# Reading a Nanobody Interface, Swap by Swap

The target is a peroxiredoxin from Pseudomonadota: MPGVRGLTIVVASTDAERFGSACTLASAHAALGGRTRLYLHDAAVRVLTAEHRLLATAQELGVAVIACQTGLAAQGVALPAGTEGGGMVSLLADLGDDRLIVV

The starting nanobody, numbered sequentially rather than by an antibody scheme: QVQLQESGGGLVQAGGSLRLSCAASGITVRGNVLAWYRQTPGKQRERIAIIVLTGKIKYVDSVKGRFTISRDDAKNTMYLQMNSLIPEDTAVYYCNLHAFDGDIIDGFWGRGTQVTVSS

This is the structural model for those sequences.
């Protein structure tokens, strides 16, 4: 019985409802014990400027939140505690056999 | 009303053991995600042990082999057995439960119990 495959979710849009769905999916996957990463691409890093309940829940369940370094710089967003900085190359280099989706 | 109450913390010498308990009321421990966190002043809470929905158990490296998370569904309680304690284990320990109602996920926290490990 193989384990749950990892899941990497790229958040490419700034739509709040799609972001909420991405967090819910990440939380469900993590709750099943799967490695789960949520990557905030470009302008999507702006979700980090305020508290977000669904994102907090995902982090509590073990979802790794990775923010695009160039996005942080372009949007003037400081990297919050508990969030990693990164980019697409490093994300893919560490992908392994994760499922990859773009929201 | 959901409540989680930790007990069993205290002062212990290095090399000693403690068992933490977390009694749940208003919600069952069975079928939910159960976790223990700890926090030292000035640092973020760290999740150190978790039972996921499938029943699989995971630990952070710093406690593997020394700490054991478990649950007793009949007593509606989760536990953390802490062996071979070291001063670096000194922290406030929190139990945590996430419950799922369809796509709605609710998280609950205990008030915390202090564990102090003296050298």
């Amino acid at each position: 019985m193989p384990g749950v495959r990892g899941l990497t979710i790229v958040v490419a849009s700034t739509d709040a409802e799609r972001f909420g769905s991405a967090c819910t999916l990440a939380s469900a996957h993590a709750a099943l014990g799967g490695r789960t990463r949520l990557y905030l691409h470009d302008a999507a890093v702006r979700v980090l400027t305020a508290e977000h309940r669904l994102l907090a829940t995902a982090q509590e369940l073990g979802v790794a939140v990775i923010a695009c370094q160039t996005g942080l710089a372009a949007q003037g967003v400081a990297l919050p505690a508990g969030t990693e900085g990164g980019g697409m190359v490093s994300l893919l280099a560490d992908l392994g056999d994760d499922r990859l989706i773009v929201v | 009303q959901v409540q989680l109450q930790e007990s069993g913390g205290g002062l212990v010498q290095a090399g000693g053991s403690l068992r933490l308990s977390c009694a749940a009321s208003g919600i069952t421990v069975r079928g939910n995600v159960l976790a223990w966190y700890r926090q030292t002043p000035g640092k973020q809470r760290e999740r150190i042990a978790i039972i996921v929905l499938t029943g699989k158990i995971k630990y952070v490296d710093s406690v593997k082999g020394r700490f054991t998370i478990s649950r007793d569904d009949a007593k509606n309680t989760m536990y953390l057995q802490m062996n071979s304690l070291i001063p670096e284990d000194t922290a406030v320990y929190y139990c945590n439960l996430h419950a799922f109602d369809g796509d709605i996920i609710d998280g609950f926290w205990g008030r915390g119990t202090q564990v102090t490990v003296s050298s």

Every structure and outcome here is a model's prediction, untested at the bench.

## The CDR2 and CDR3 loops

What happens when the binder takes T54Y in CDR2 and F100L in CDR3?

Prediction: The variant scores below the starting nanobody, which remains the working design. Originally, T54 grazes the target's L32 and F100 rests against its A31. With a bulky tyrosine and a smaller leucine in their places, the model cannot settle on a binding position, and either swap could be responsible.

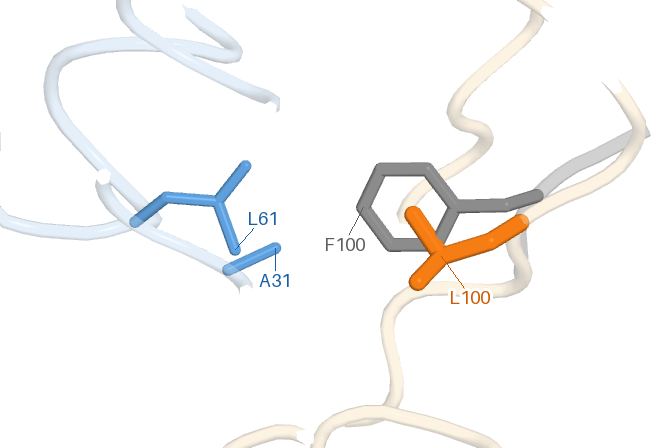
F100L near the target's A31 and L61, with the old side chain gray, the new one orange and target residues blue. Each close-up shows one of several predicted models, with close polar atoms joined by dashes; a bond that most other predictions lack is treated as absent in the text.

How about T54I and F100A at the same positions?

Prediction: This pair also lands below the working design. Isoleucine skims the target's L32 much as threonine does, but alanine gives up the phenyl ring's contact with A31, probably for lack of reach. Elsewhere, the binder's I104 picks up the target's S27 and L61, its I105 moves from the target's T57 to L54, and its framework Q44 lets go of A81 and G82.

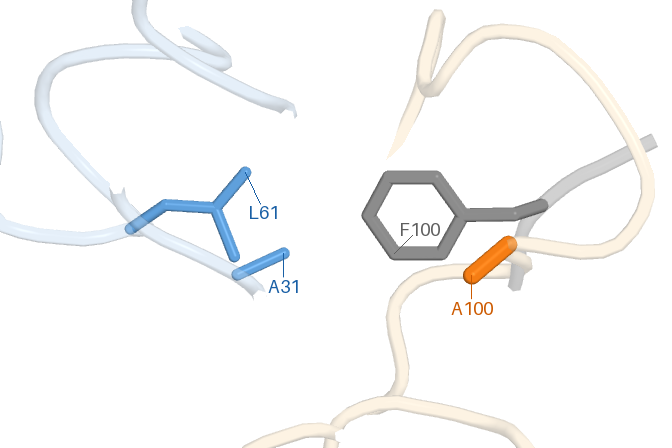
F100A with the target's A31 and L61.

What do two serines in CDR3, H98S and I105S, do?

Prediction: The score falls far below the working design's. The binder's H98 hydrogen-bonds to the target's E60 and presses against E60 and L61, while its I105 covers T57. The variant has no dependable docked structure, plausibly because short, polar serines replace so little of that surface.

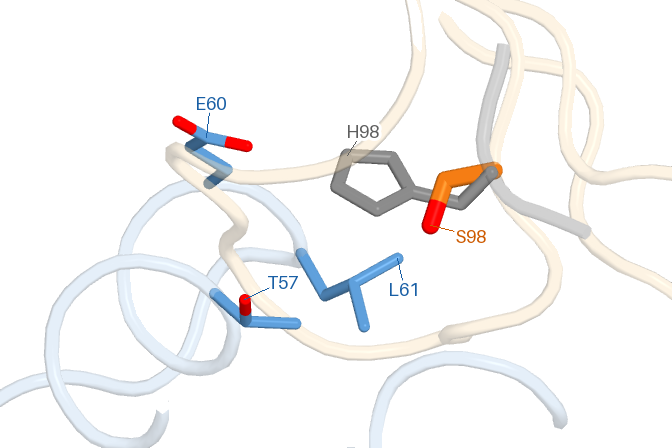
H98S, overlaid on the working design's pose, with the target's T57, E60 and L61.

Does reversing a CDR2 charge with K58E matter?

Prediction: The two designs score about level, and the swap is not kept. Lysine lies against the target's G33 and hydrogen-bonds to its backbone. Glutamate only brushes G33, while the binder's T54 settles onto the target's L32. The lysine's hydrogen bond seems dispensable.

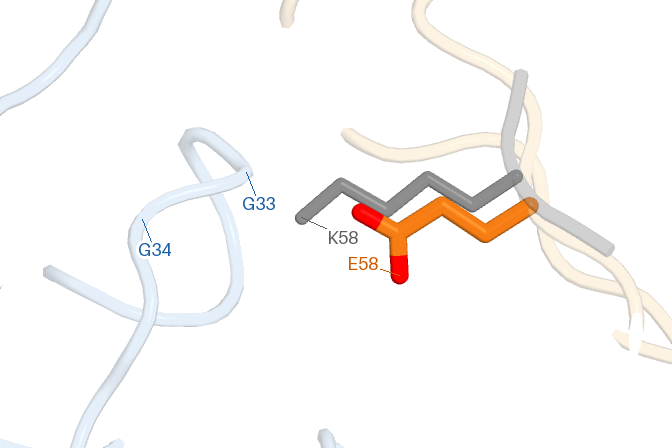
K58E beside the target's G33 and G34.

What follows from V52K in CDR2 with D103N in CDR3?

Prediction: The result is far below the working design. The binder's V52 sits against the target's L32 and G33, whereas D103 hardly reaches T24. No reliable complex emerges after the swaps. A charged lysine on a nonpolar patch is the likelier culprit, though the pairing leaves that open.

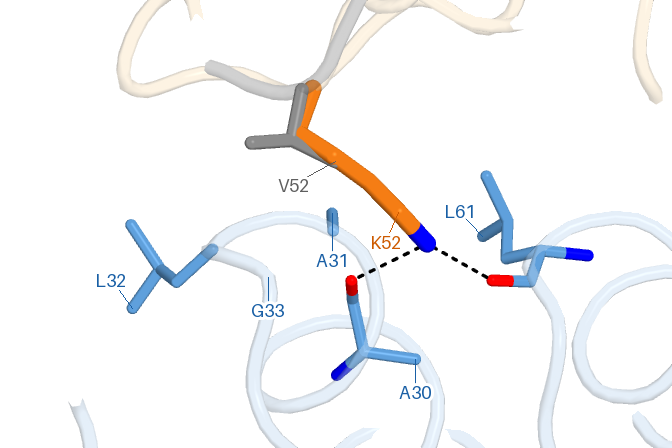
V52K among the target's A30, A31, L32, G33 and L61.

## The face toward A31, T57 and L61

How does the binder respond to V33D in CDR1 and N96Y at the base of CDR3?

Prediction: It scores far below the working design. The binder's V33 nestles against the target's A31 and L61, and N96 just reaches E60. The variant cannot be placed with confidence. Aspartate may be costly to bury between nonpolar side chains, and tyrosine may crowd its neighbors.

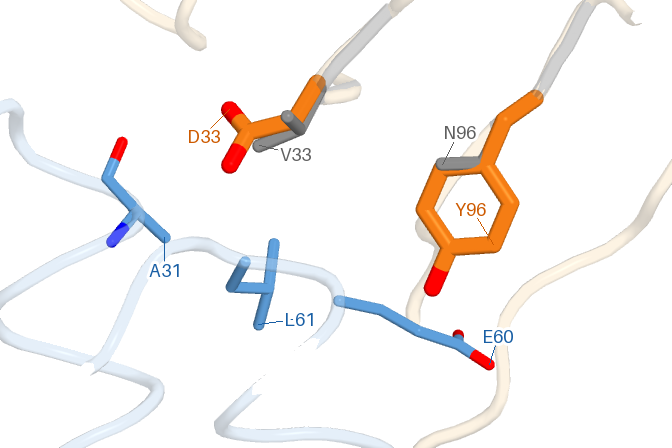
V33D and N96Y, overlaid on the working design's pose, with the target's A31, E60 and L61.

What about K58S in CDR2 together with F100M in CDR3?

Prediction: The score is essentially unchanged, so the working design stays. Serine drops the lysine's contacts with the target's G33, and the binder's Q44 loses A81 and G82. Methionine keeps the contact with the target's A31, suggesting that a long, flexible hydrophobic chain can stand in for the ring.

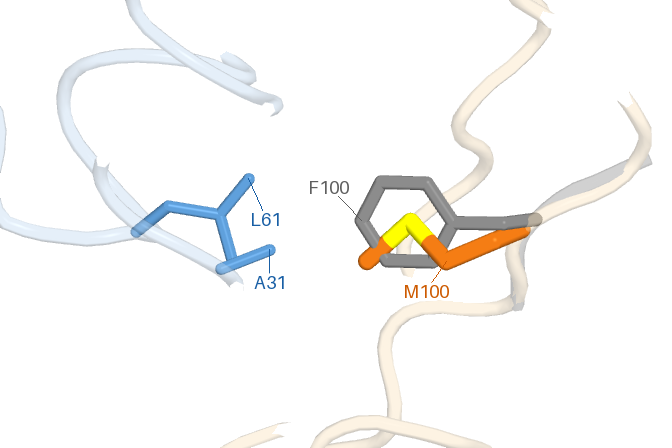
F100M with the target's A31 and L61.

What does trimming one carbon from CDR3 with I105V do?

Prediction: It puts the variant below the working design. Valine still meets the target's T57, perhaps less snugly than isoleucine. The binder's Q44 again loses A81 and G82, but the previous variant sheds those without penalty, so they are an unconvincing explanation.

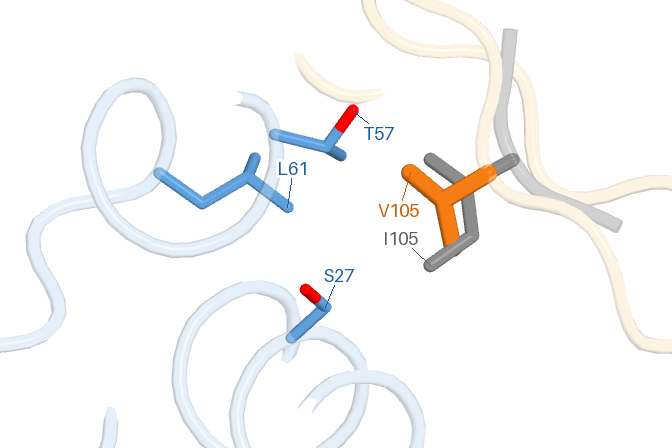
I105V near the target's S27, T57 and L61.

## CDR2 and the target's L32–G33 edge

How does T54V fare on its own?

Prediction: Its score comes in below the working design's. Threonine only grazes the target's L32, yet with the similarly shaped valine the binding position becomes uncertain. The contacts do not explain this; the lost hydroxyl may help shape CDR2 or keep it hydrated.

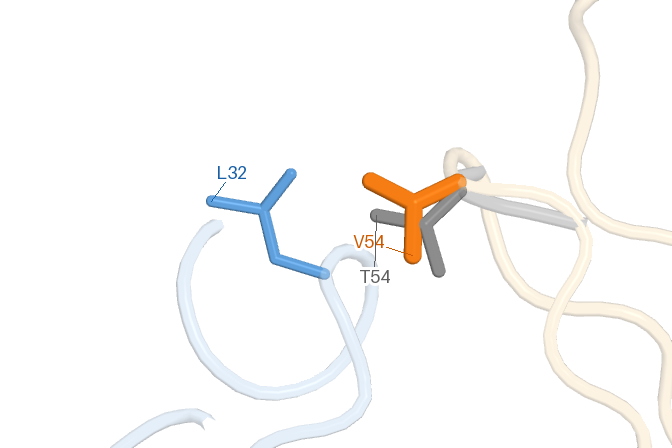
T54V beside the target's L32.

What comes of N32S in CDR1 and V52F in CDR2?

Prediction: This variant scores above the working design and replaces it, so both swaps carry forward. Binder position 32 has no lasting target contact before or after. Phenylalanine keeps valine's contacts with the target's L32 and G33 and adds A31, while the binder's T54 closes onto L32. The binder's Q44 contacts and K58's hydrogen bond to G33 disappear. A broad ring covering more nonpolar surface is the likely gain, although N32S may contribute.

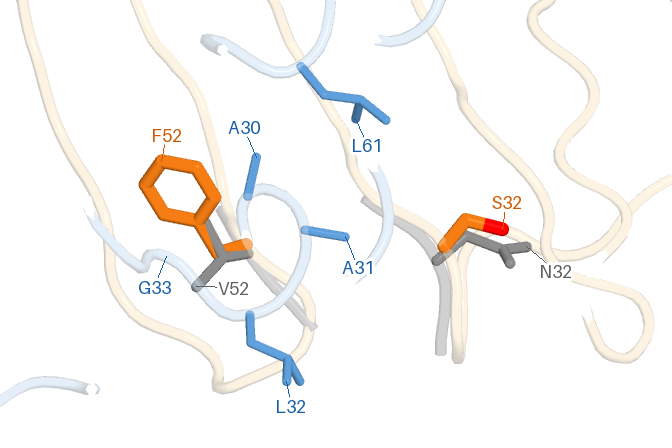
V52F and N32S, shown with the target's A30, A31, L32, G33 and L61.

From there, what do F52Y in CDR2 and D106A in CDR3 change?

Prediction: The variant roughly ties with the new working design and is set aside. Tyrosine covers the target's A31, L32 and G33 just as phenylalanine does, so the added hydroxyl appears tolerated. Alanine loses aspartate's faint contact with the target's R53, and the binder's W109 comes off E60.

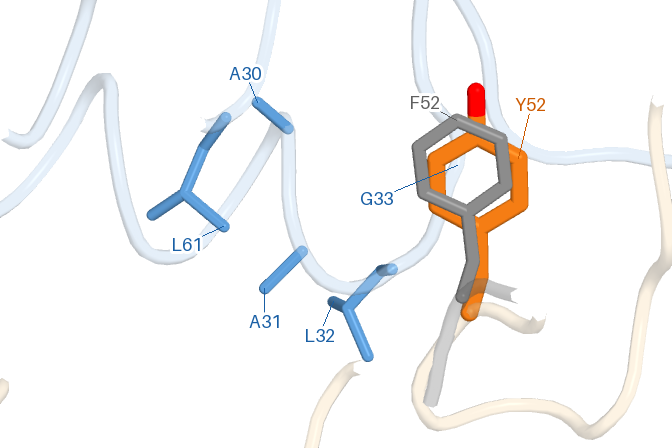
F52Y among the target's A30, A31, L32, G33 and L61.

Where do F52R and D103E leave the binder?

Prediction: Far below the working design. Before the swaps, F52 spans the target's A31 to G33, and D103 now rests on T24. Afterward, the model finds no convincing arrangement. As with lysine, a charge at position 52 probably suits this patch poorly, but both variants also alter the binder's D103.

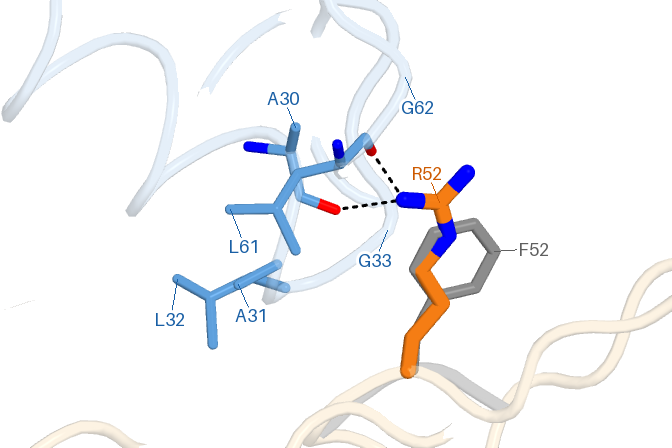
F52R with the target's A30, A31, L32, G33, L61 and G62.

What does T54I do by itself?

Prediction: The variant scores below the working design. Threonine now sits against the target's L32, whereas isoleucine only skims L32 and M1. The binder's K56 gains a hydrogen bond to the target's G33 backbone without making up the difference. As with valine, a more hydrophobic side chain here brings no benefit.

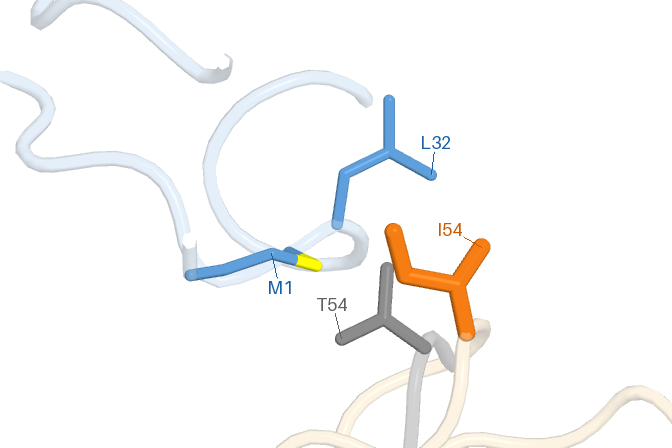
T54I near the target's M1 and L32.

How do the neighboring CDR2 swaps F52L and L53I play out?

Prediction: Together they score far below the working design. Alongside the F52 ring, the binder's L53 contacts the target's A31 and L32 and forms a backbone-to-backbone hydrogen bond with A31. The variant has no trustworthy docking. Leucine lacks the flat ring, and isoleucine's branch near the backbone could disturb that bond, so hydrophobicity alone seems insufficient.

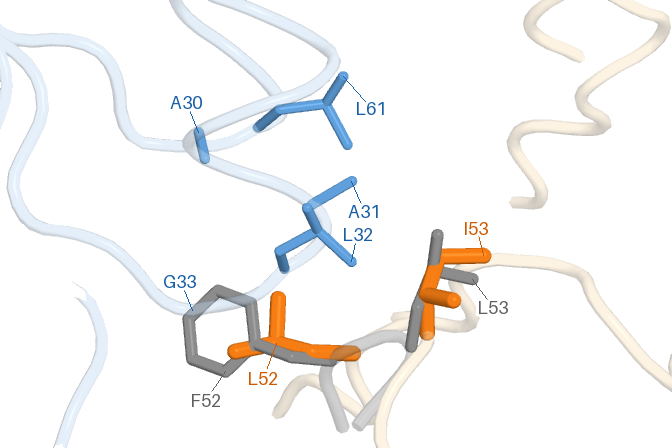
F52L and L53I with the target's A30, A31, L32, G33 and L61.

## Around the target's E60 and A31

What is the effect of H98R and D106E in CDR3?

Prediction: The score drops far below that of the working design. Arginine replaces histidine's hydrogen bond to the target's E60 with a salt bridge and still lies against E60 and L61. Glutamate loses aspartate's slight contact with the target's R53. The binder's W109 leaves E60, while its K56 gains contacts with G33. The contacts offer no clear reason for so large a fall, though arginine may fit less well than a compact ring.

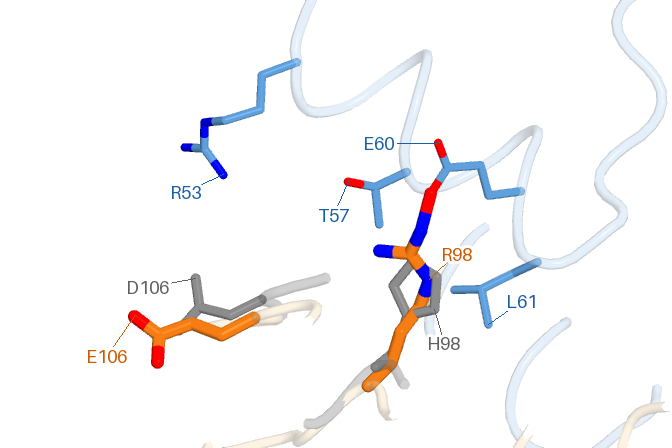
H98R and D106E with the target's R53, T57, E60 and L61.

And F52T alone, back in CDR2?

Prediction: Threonine scores below phenylalanine. It touches only the target's G33, giving up A31 and L32, and the binder's K58 regains its hydrogen bond and packing with G33 without rescuing the result. This single swap supports the idea that coverage by the ring matters.

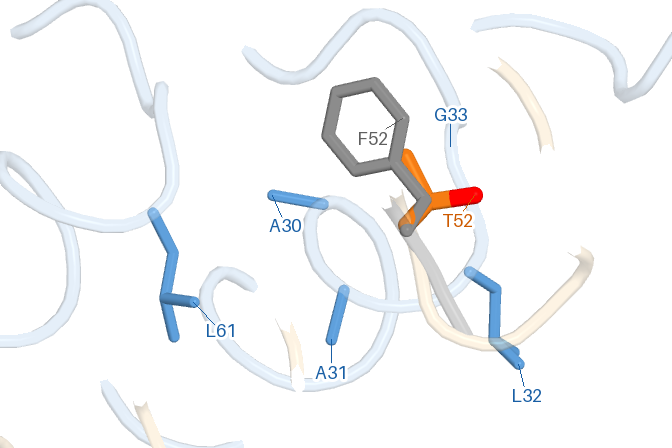
F52T among the target's A30, A31, L32, G33 and L61.

## The outer stretches of CDR1 and CDR3

How do G31N in CDR1 and D103G in CDR3 perform?

Prediction: The pair ends up below the working design. Binder position 31 makes no consistent target contact with either residue. Glycine at 103 keeps only a trace of aspartate's contact with the target's T24, while the binder's F100 gains L61. Moving glycines in and out could also change the flexibility of both loops.

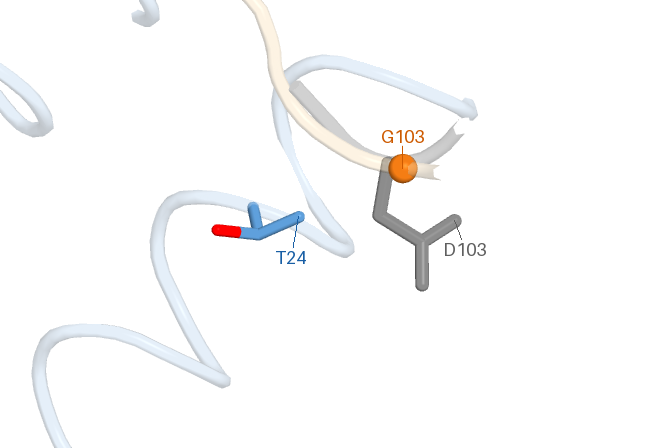
D103G beside the target's T24.

What does a charge reversal in CDR3, D101R, do?

Prediction: It scores above the working design and is carried forward. Neither aspartate nor arginine holds a contact with the target, so the contacts leave the gain unexplained. Longer-range electrostatics or a change in the loop's preferred shape are possibilities.

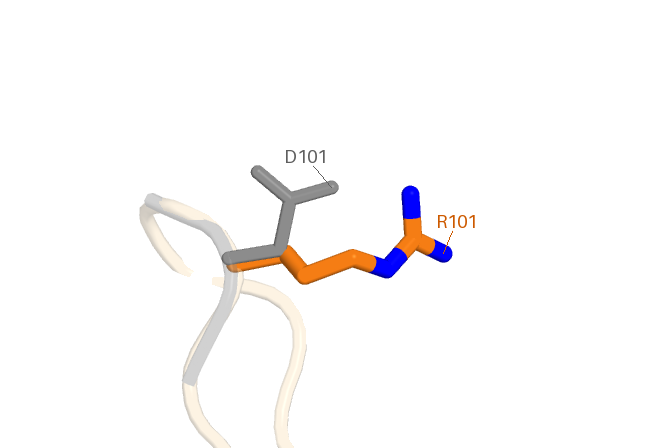
D101R, with no target residue close enough to draw.

What about R30S in CDR1?

Prediction: The score stays about even with the working design's, and the swap is not adopted. Neither side chain engages the target steadily, which fits a position with little direct role in the interface.

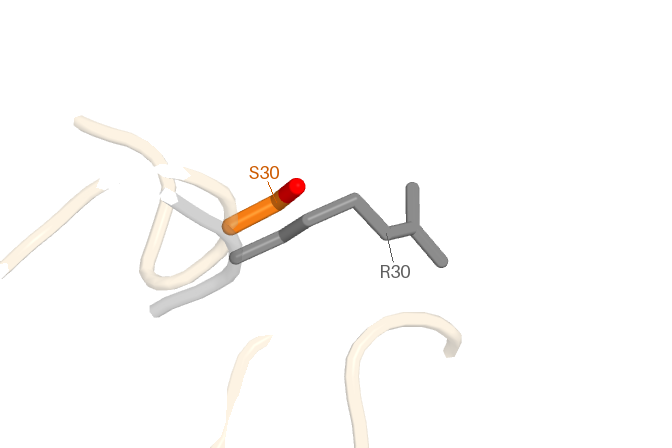
R30S, with no target residue near enough to show.

## What this target wants

The best design carries N32S, V52F and D101R and scores far above the start, with a moderately confident predicted interface: QVQLQESGGGLVQAGGSLRLSCAASGITVRGSVLAWYRQTPGKQRERIAIIFLTGKIKYVDSVKGRFTISRDDAKNTMYLQMNSLIPEDTAVYYCNLHAFRGDIIDGFWGRGTQVTVSS

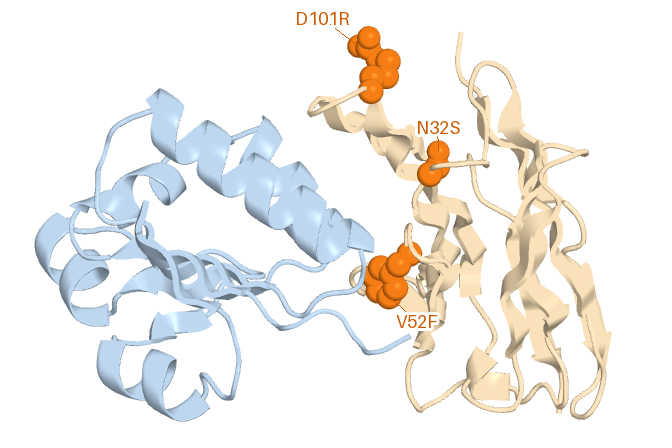
The final complex, with the target pale blue, the binder pale orange and the changed side chains as orange spheres.

The predictions favor nonpolar cover for the target's A31, L32, G33 and L61. That means an aromatic ring at binder position 52, either phenylalanine or apparently tyrosine, supported by V33, L53 with its backbone hydrogen bond, and a long hydrophobic side chain such as phenylalanine or methionine at 100. Position 54 does best with threonine against the target's L32.

At the target's E60, the favored arrangement keeps the binder's H98 bonded to the side chain, framework Y37 bonded to the backbone and W109 packed alongside. The binder's I105 covers the target's S27 and T57, and its D103 rests on T24. Arginine is preferred to aspartate at binder position 101 for unclear reasons, while 30 and 58 look tolerant.

The predictions argue against shrinking the binder's side chains at 52 or 105 and against greasier replacements at 54. On the weaker evidence of paired swaps, they also discourage charges at 33 or 52, replacing H98 or L53, and shortening F100. An added salt bridge or hydrogen bond is no guarantee of better predicted binding here.